Swaps in a minibinder against a Caulobacter monooxygenase

The target was antibiotic biosynthesis monooxygenase from an unclassified Caulobacter.

Target sequence: METRVAIQAAFAPLPGQEAQVETVLRRMVGFTRAEPGCRRYDLFRTEAGFLLHEVYDDQAALEAHRAAGYFADYRRDIVPLLAWPITVTALAPLDAAAGNAAVDGVFGG

Starting binder, the first baseline: MPLTEEEINERLFVLNERLQDARDRGSSSPEIIELLKEYVALQADYKGGGMSPEDKAKLMRAYARFLRDAAARPDEDQQ

In silico complex, binder last:
């Protein structure tokens, strides 16, 4: 049994590229949530741009996500649109919801 | 000779991948800072050519802050 893996990815679009960045990220939401090892993949708008909060079953699940063909496609599509490199922060879960349960309804209302 | 858009995009992609790999390894600041400087120069010069002077100045201040923060994470002290 491996420990859950959580990361945060932050994106700062170039001026005028915000909509294109969102389009790429929304496509990634669709692909990534279909991965058997993905527990959470939430997209947020921030003052600087966008943020993804990602949770995977274990390190192998994260590596499978990064090995997917659509992962490379997304990185090629999105990086030229950013003012700043993608900022990835590892998160150590201390208390995290199980994912697909009723807890998800709390975020949506 | 000026770089084509395709060449610039490829360089940005490679720099981003190297940066992500270095961060995943907990790499030291000197490599990360040099990669960030190259990324910032390429992106600001290439994509910022149509920016207002005010927007360009904001972008450059954000880059400088990021570079200072990256250098200030010296838990990987060279001792």

Nothing here was measured; every structure and outcome was a computed prediction.

Variant 1. Once N16D was made in helix 1, the binder was predicted to grip the target about as tightly as the baseline did. Aspartate still touched target V79, but gave up the packing and backbone hydrogen bond at target I86 for a salt bridge to target R75. Gain and loss apparently cancelled, and N16 stayed.

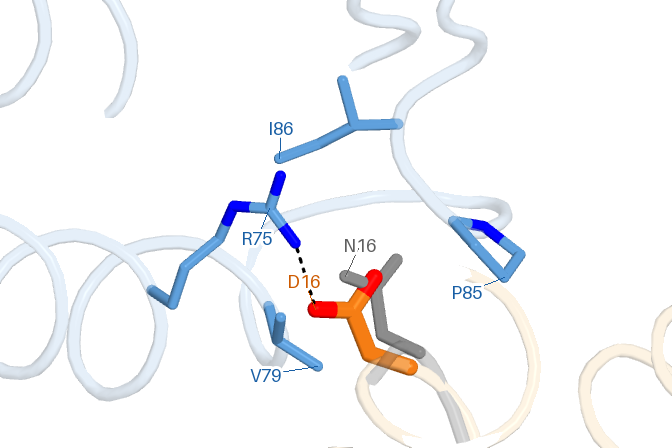
N16D beside target R75, V79, P85 and I86, with the old side chain gray, the new one orange and target residues blue. The close-ups each come from a single predicted structure, whose polar contacts are dashed; the text goes by what most predictions agree on, which may be fewer bonds.

Variant 2. Binding-wise, the variant with Q43L in helix 2 and Y63V in helix 3 was predicted to be impaired. Binder Q43 had touched target L14 and hydrogen-bonded to the backbone of target P80 and L82, while binder Y63 lay against target W84. A leucine side chain cannot make such bonds, but no reliable complex emerged and the pairing obscured each swap's share. Neither was kept.

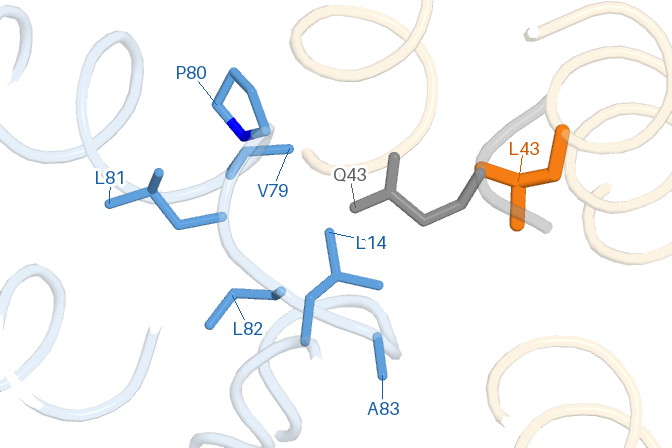
Q43L beside target L14, P80 and L82.

Variant 3. For the E7Q and F66K variant, predicted binding improved. Binder position 7, in helix 1, made no lasting contact either way, and lysine at 66, in helix 3, rested on target W84 as phenylalanine had. Lysine's long carbon chain can lie along an aromatic ring, but these contacts did not explain the gain. Both swaps entered the baseline.

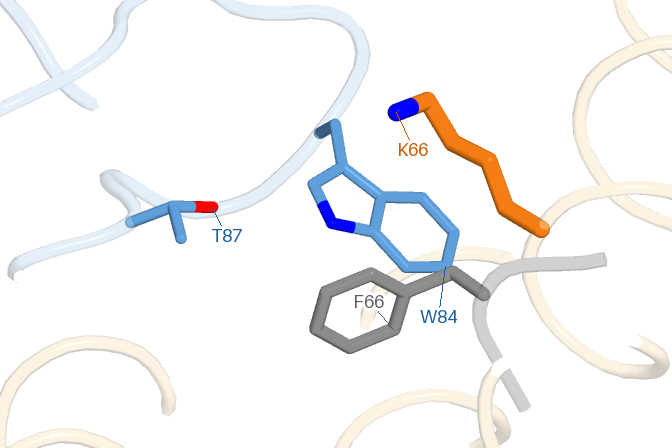
F66K beside target W84 and T87.

Variant 4. Once L59A was made in helix 3, the binder was expected to grip far more loosely than the baseline. The leucine had only grazed target L14 and A83, yet without it the binder could not be placed reliably. Its bulk may have supported the binder's own helices, since such light contact hardly explained the loss. L59 stayed.

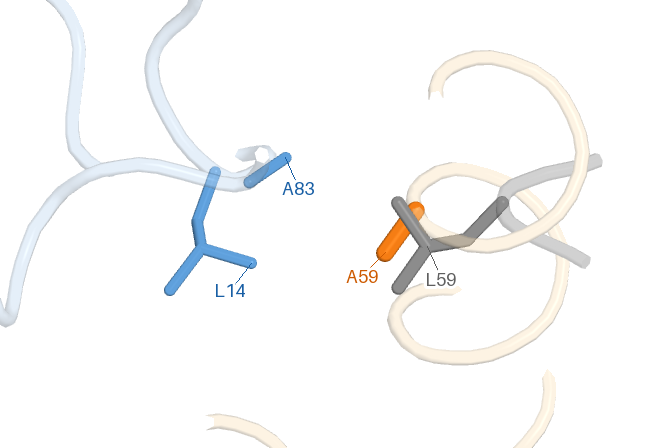
L59A beside target L14 and A83.

Variant 5. In predicted binding, the L36Y variant was severely impaired. This helix 2 leucine had nestled against target W84 and P85, and with tyrosine no dependable arrangement was found. The larger, polar-tipped ring probably fitted that nonpolar patch poorly, and the swap was dropped.

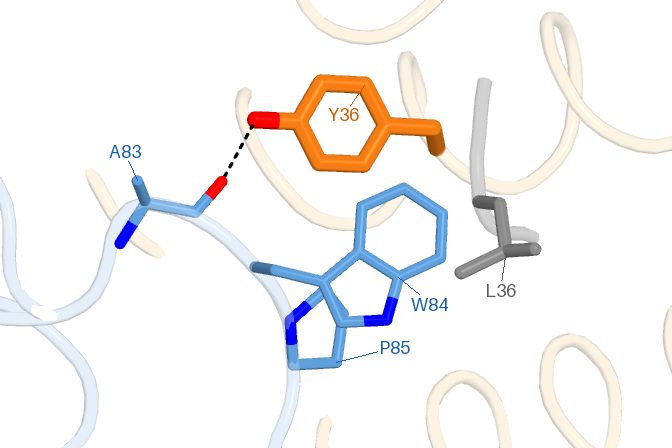
L36Y beside target A83, W84 and P85.

Variant 6. For the Y39F and K58A variant, computed binding improved. Removing the hydroxyl at binder position 39, in helix 2, ended hydrogen bonds to the backbone of target V79 and L82, but the ring still covered target V79, W84 and P85. Binder position 58, in helix 3, had no stable contact before or after. Binder L36 and V40 also left target W84, and binder Y63 lost a hydrogen bond to the target A83 backbone. These losses did not explain the gain, and neither swap could be credited alone. Both were carried forward.

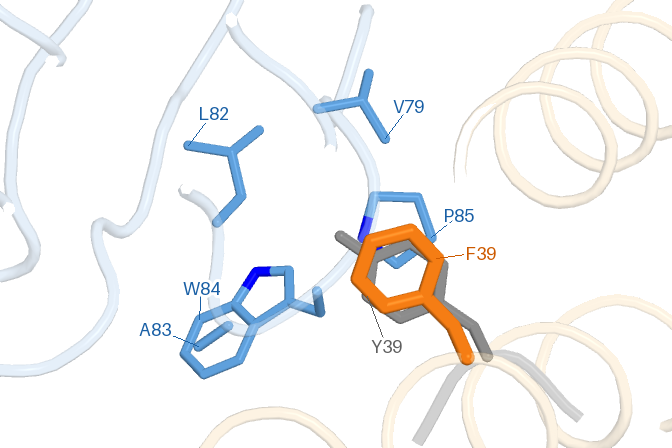
Y39F beside target V79, L82, W84 and P85.

Variant 7. Once Y63V was made alone, the binder was predicted to grip more tightly than the baseline. The tyrosine by now had no persistent target contact, whereas valine settled against target W84. A compact nonpolar group seemed to suit that ring, which also cast suspicion on Q43L in variant 2. V63 joined the baseline.

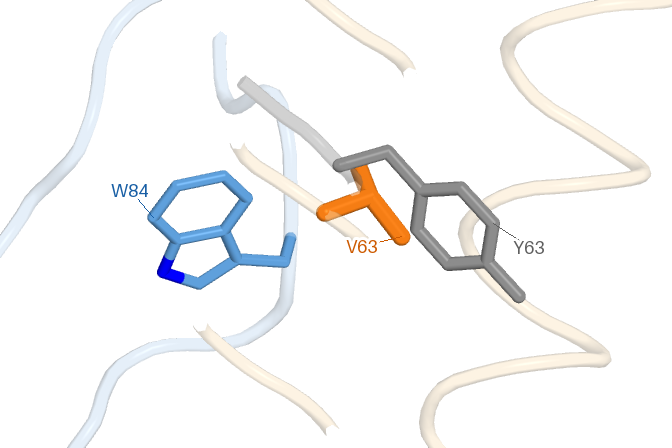
Y63V beside target W84.

Variant 8. Binding-wise, the D24E and Q43L variant was modelled as greatly impaired. Binder D24, in helix 1, had only brushed target R66, while binder Q43 held the backbone of target P80 and L82. Losing those hydrogen bonds seemed the likelier cause, though there was no trustworthy complex to inspect. Both swaps were discarded.

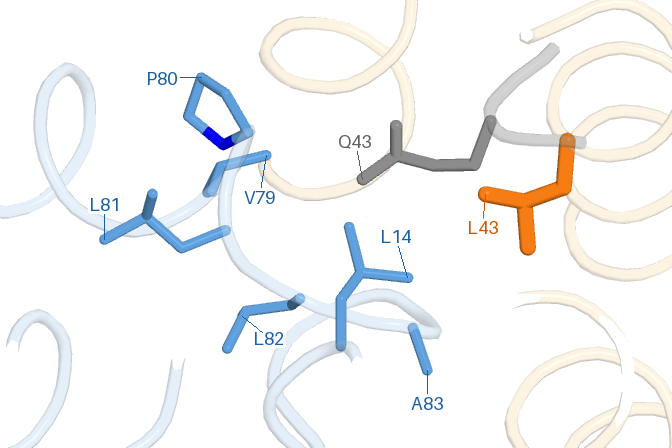
Q43L laid onto the earlier design's pose, beside target L14, P80 and L82.

Variant 9. For the F39K and D77I variant, predicted binding deteriorated sharply. Binder F39 had covered target V79, A83, W84 and P85, while binder D77, in helix 4, had no regular partner on the target. A charge in that nonpolar patch was plausibly costly, but the swaps were not separated and the binder's placement was uncertain. The baseline stood.

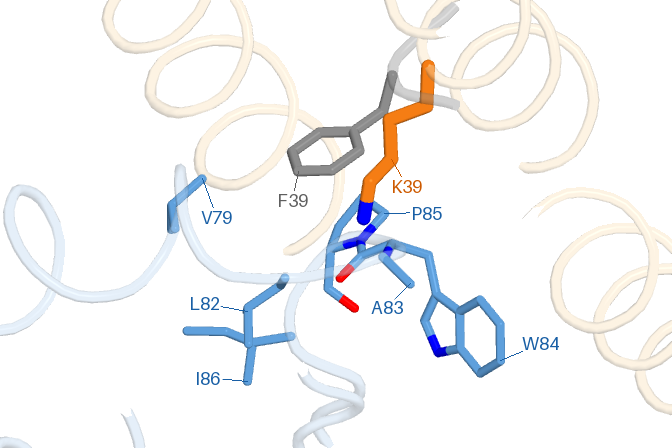
F39K laid onto the earlier design's pose, beside target V79, A83, W84 and P85.

Variant 10. Once A71R was made in helix 3, the binder was expected to hold the target more tightly than the baseline did. Neither alanine nor arginine touched the target consistently, so the contacts offered no explanation. R71 was carried forward.

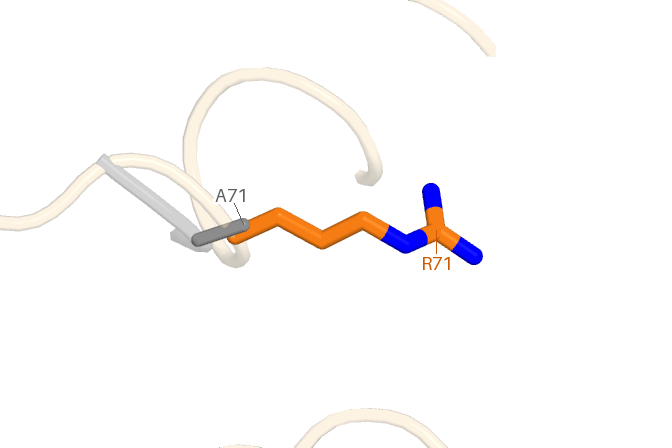
A71R, with no target residue close enough to be drawn.

Variant 11. In computed binding, the variant with Q43L alone was severely impaired. The glutamine had hydrogen-bonded to the backbone of target P80 and L82, where a helix gives way to a loop, and leucine yielded no convincing complex. Backbone groups at a helix end often need polar partners, which probably made the amide so valuable. Q43 stayed.

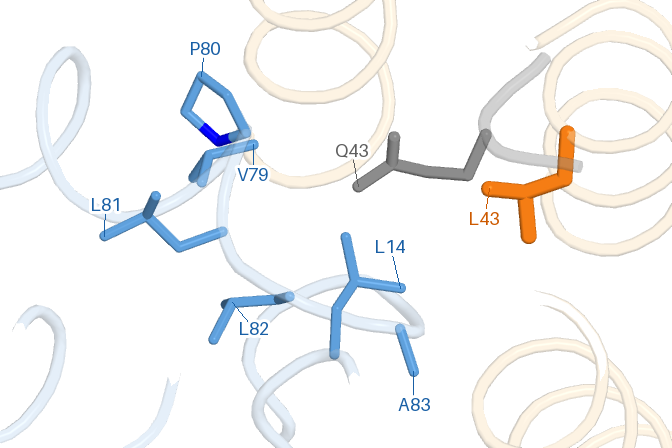
Q43L laid onto the earlier design's pose, beside target P80, L81 and L82.

Variant 12. For the Y46K and A62I variant, modelled binding deteriorated greatly. In helix 2, binder K46 hydrogen-bonded to the target P80 backbone, where tyrosine had made no lasting contact. In helix 3, binder position 62 moved from target W84 to A83. Binder V40 and L67 gained contact with target W84, but binder L12, D24 and K66 lost their links to target P80, R66 and T87, respectively. The new contacts apparently failed to repay the old, and neither swap was kept.

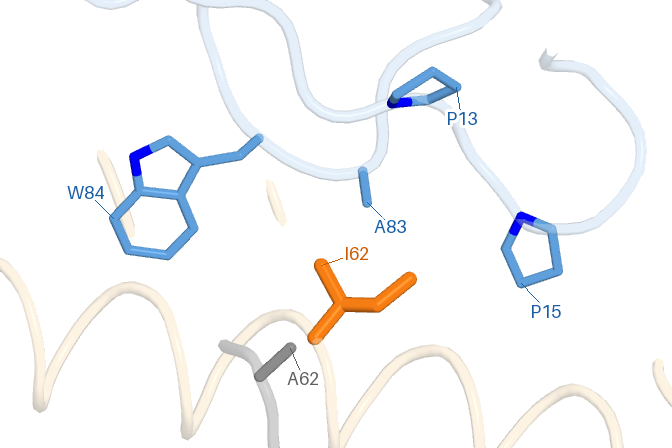
A62I beside target P13, P15, A83 and W84.

Variant 13. Once E38Q and Q43L were made in helix 2, the predicted grip was far looser than the baseline's. Binder E38 had not engaged the target steadily, and the variant found no well-defined placement. Losing the hydrogen bonds of binder Q43 was probably enough, as in variant 11. Both swaps were dropped.

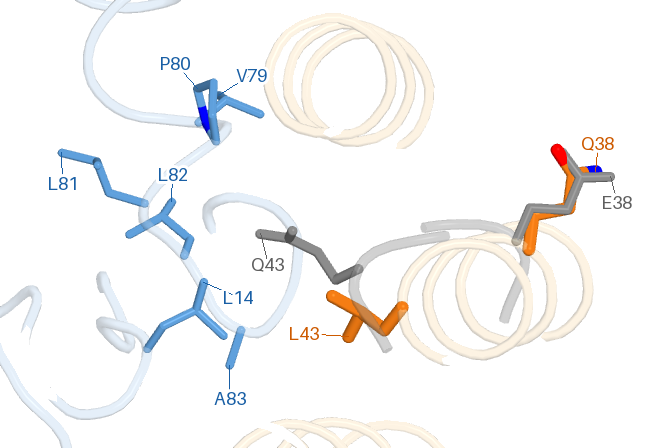
Q43L and E38Q laid onto the earlier design's pose, with target L14, P80 and L82.

Variant 14. Binding-wise, the L36Q variant was predicted to be heavily impaired. Glutamine did not maintain leucine's contact with target W84 and P85. Binder Q20 also lost its hydrogen bond to the target I86 backbone, and binder F39 and D55 left target A83 and P15, respectively. Together with L36Y, this suggested a site for a medium-sized nonpolar side chain. L36 stayed.

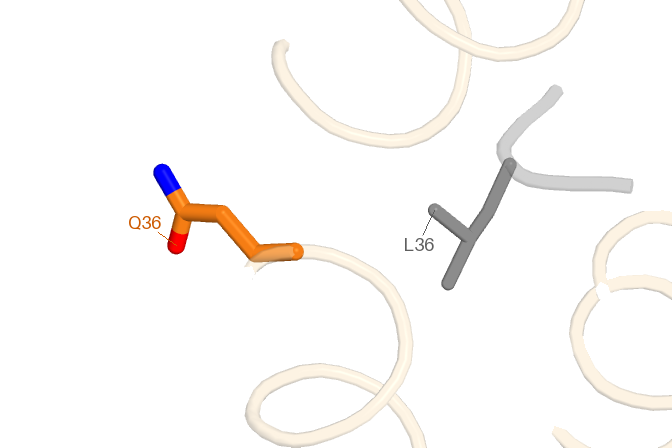
L36Q, with the old binder laid onto the new pose and no target residue close enough to be drawn.

Variant 15. For the F39I and D55M variant, computed binding deteriorated steeply. The binder docked differently: its residue 39 left the patch around target W84 for target F31 and A34, and its residue 55, in helix 3, left target P15 for target E35, P36 and A64. The aromatic ring may have anchored the original placement, although D55M could have contributed. The baseline was retained.

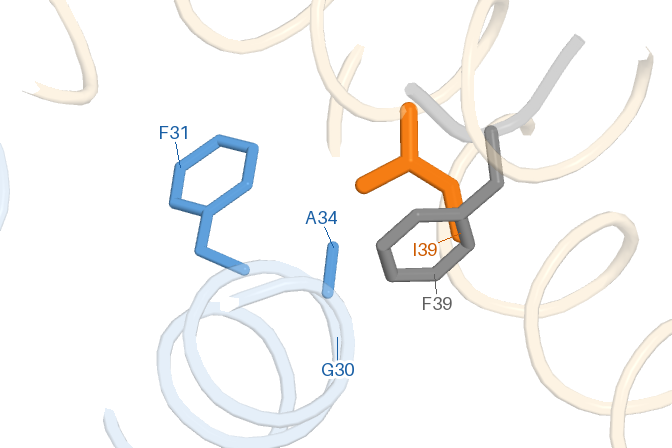
F39I, with the old binder laid onto the new pose, beside target G30, F31 and A34.

Variant 16. Once A62I was made alone, the binder was predicted to grip more loosely than the baseline. Its residue 62 again traded target W84 for A83. Binder N16, V40 and L59 gained packing on target I86, W84 and P15, while binder D24, F39 and V63 parted from target R66, A83 and W84, respectively. The extra bulk probably shifted the fit, and the larger loss in variant 12 implied added harm from Y46K there. A62 stayed.

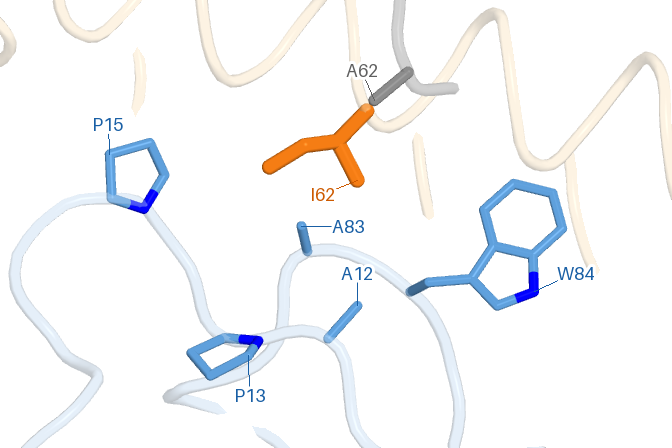
A62I beside target A12, P13, P15, A83 and W84.

Variant 17. In predicted binding, the Q43L and Y46K variant was severely impaired. Binder L43 touched target A83 in place of glutamine's hydrogen bonds, and binder K46 bonded to the target P80 backbone. Binder L12, F39 and L59 lost contact with target P80, A83 and L14, respectively. Reaching that backbone from another position apparently could not replace the glutamine, and neither swap was kept.

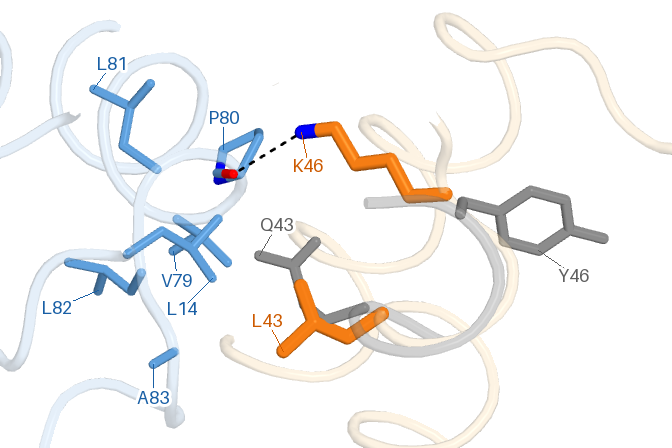
Q43L and Y46K beside target L14, P80, L82 and A83.

The best design was variant 10, carrying E7Q, Y39F, K58A, Y63V, F66K and A71R. It was predicted to bind far better than the starting binder, and its interface was modelled with confidence.

Final sequence: MPLTEEQINERLFVLNERLQDARDRGSSSPEIIELLKEFVALQADYKGGGMSPEDKAALMRAVARKLRDARARPDEDQQ

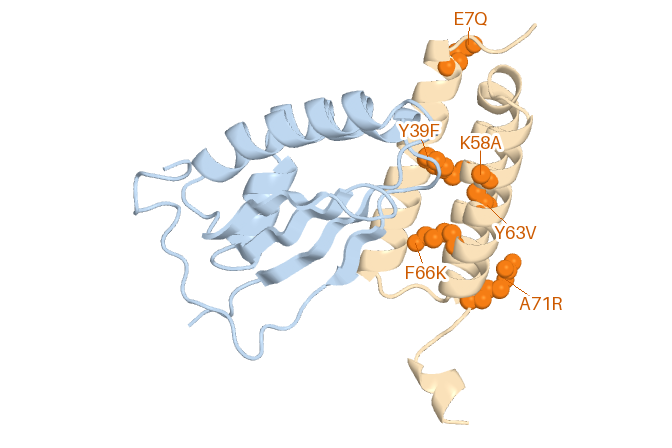
The whole final complex, with the target pale blue, the binder pale orange and side chains that differ from the start as orange spheres.

The predictions favored a binder that laid nonpolar side chains around target V79, A83, W84 and P85 while offering polar partners to the nearby backbone. On binder helix 2, that meant glutamine at 43 for the backbone of target P80 and L82, leucine at 36 and, less certainly, an aromatic ring at 39. On binder helix 3, it meant leucine at 59, with small alanine at 62 and compact valine at 63 against target W84. Binder K66 also lay on that ring and hydrogen-bonded to target T87, though its benefit was never isolated. Arginine at binder position 71 helped for reasons the contacts did not show.

Helix 1 supplied further modelled contacts, most of them untested by swaps. Binder E10, E17 and D24 formed salt bridges with target R76, R75 and R66, respectively, and binder N16 and Q20 hydrogen-bonded to the target I86 backbone.

On the binder, the predictions disfavored leucine at 43, a bulkier or polar residue at 36, shrinking 59 and enlarging 62. On the evidence of paired swaps only, they also argued against lysine or isoleucine at 39 and lysine at 46.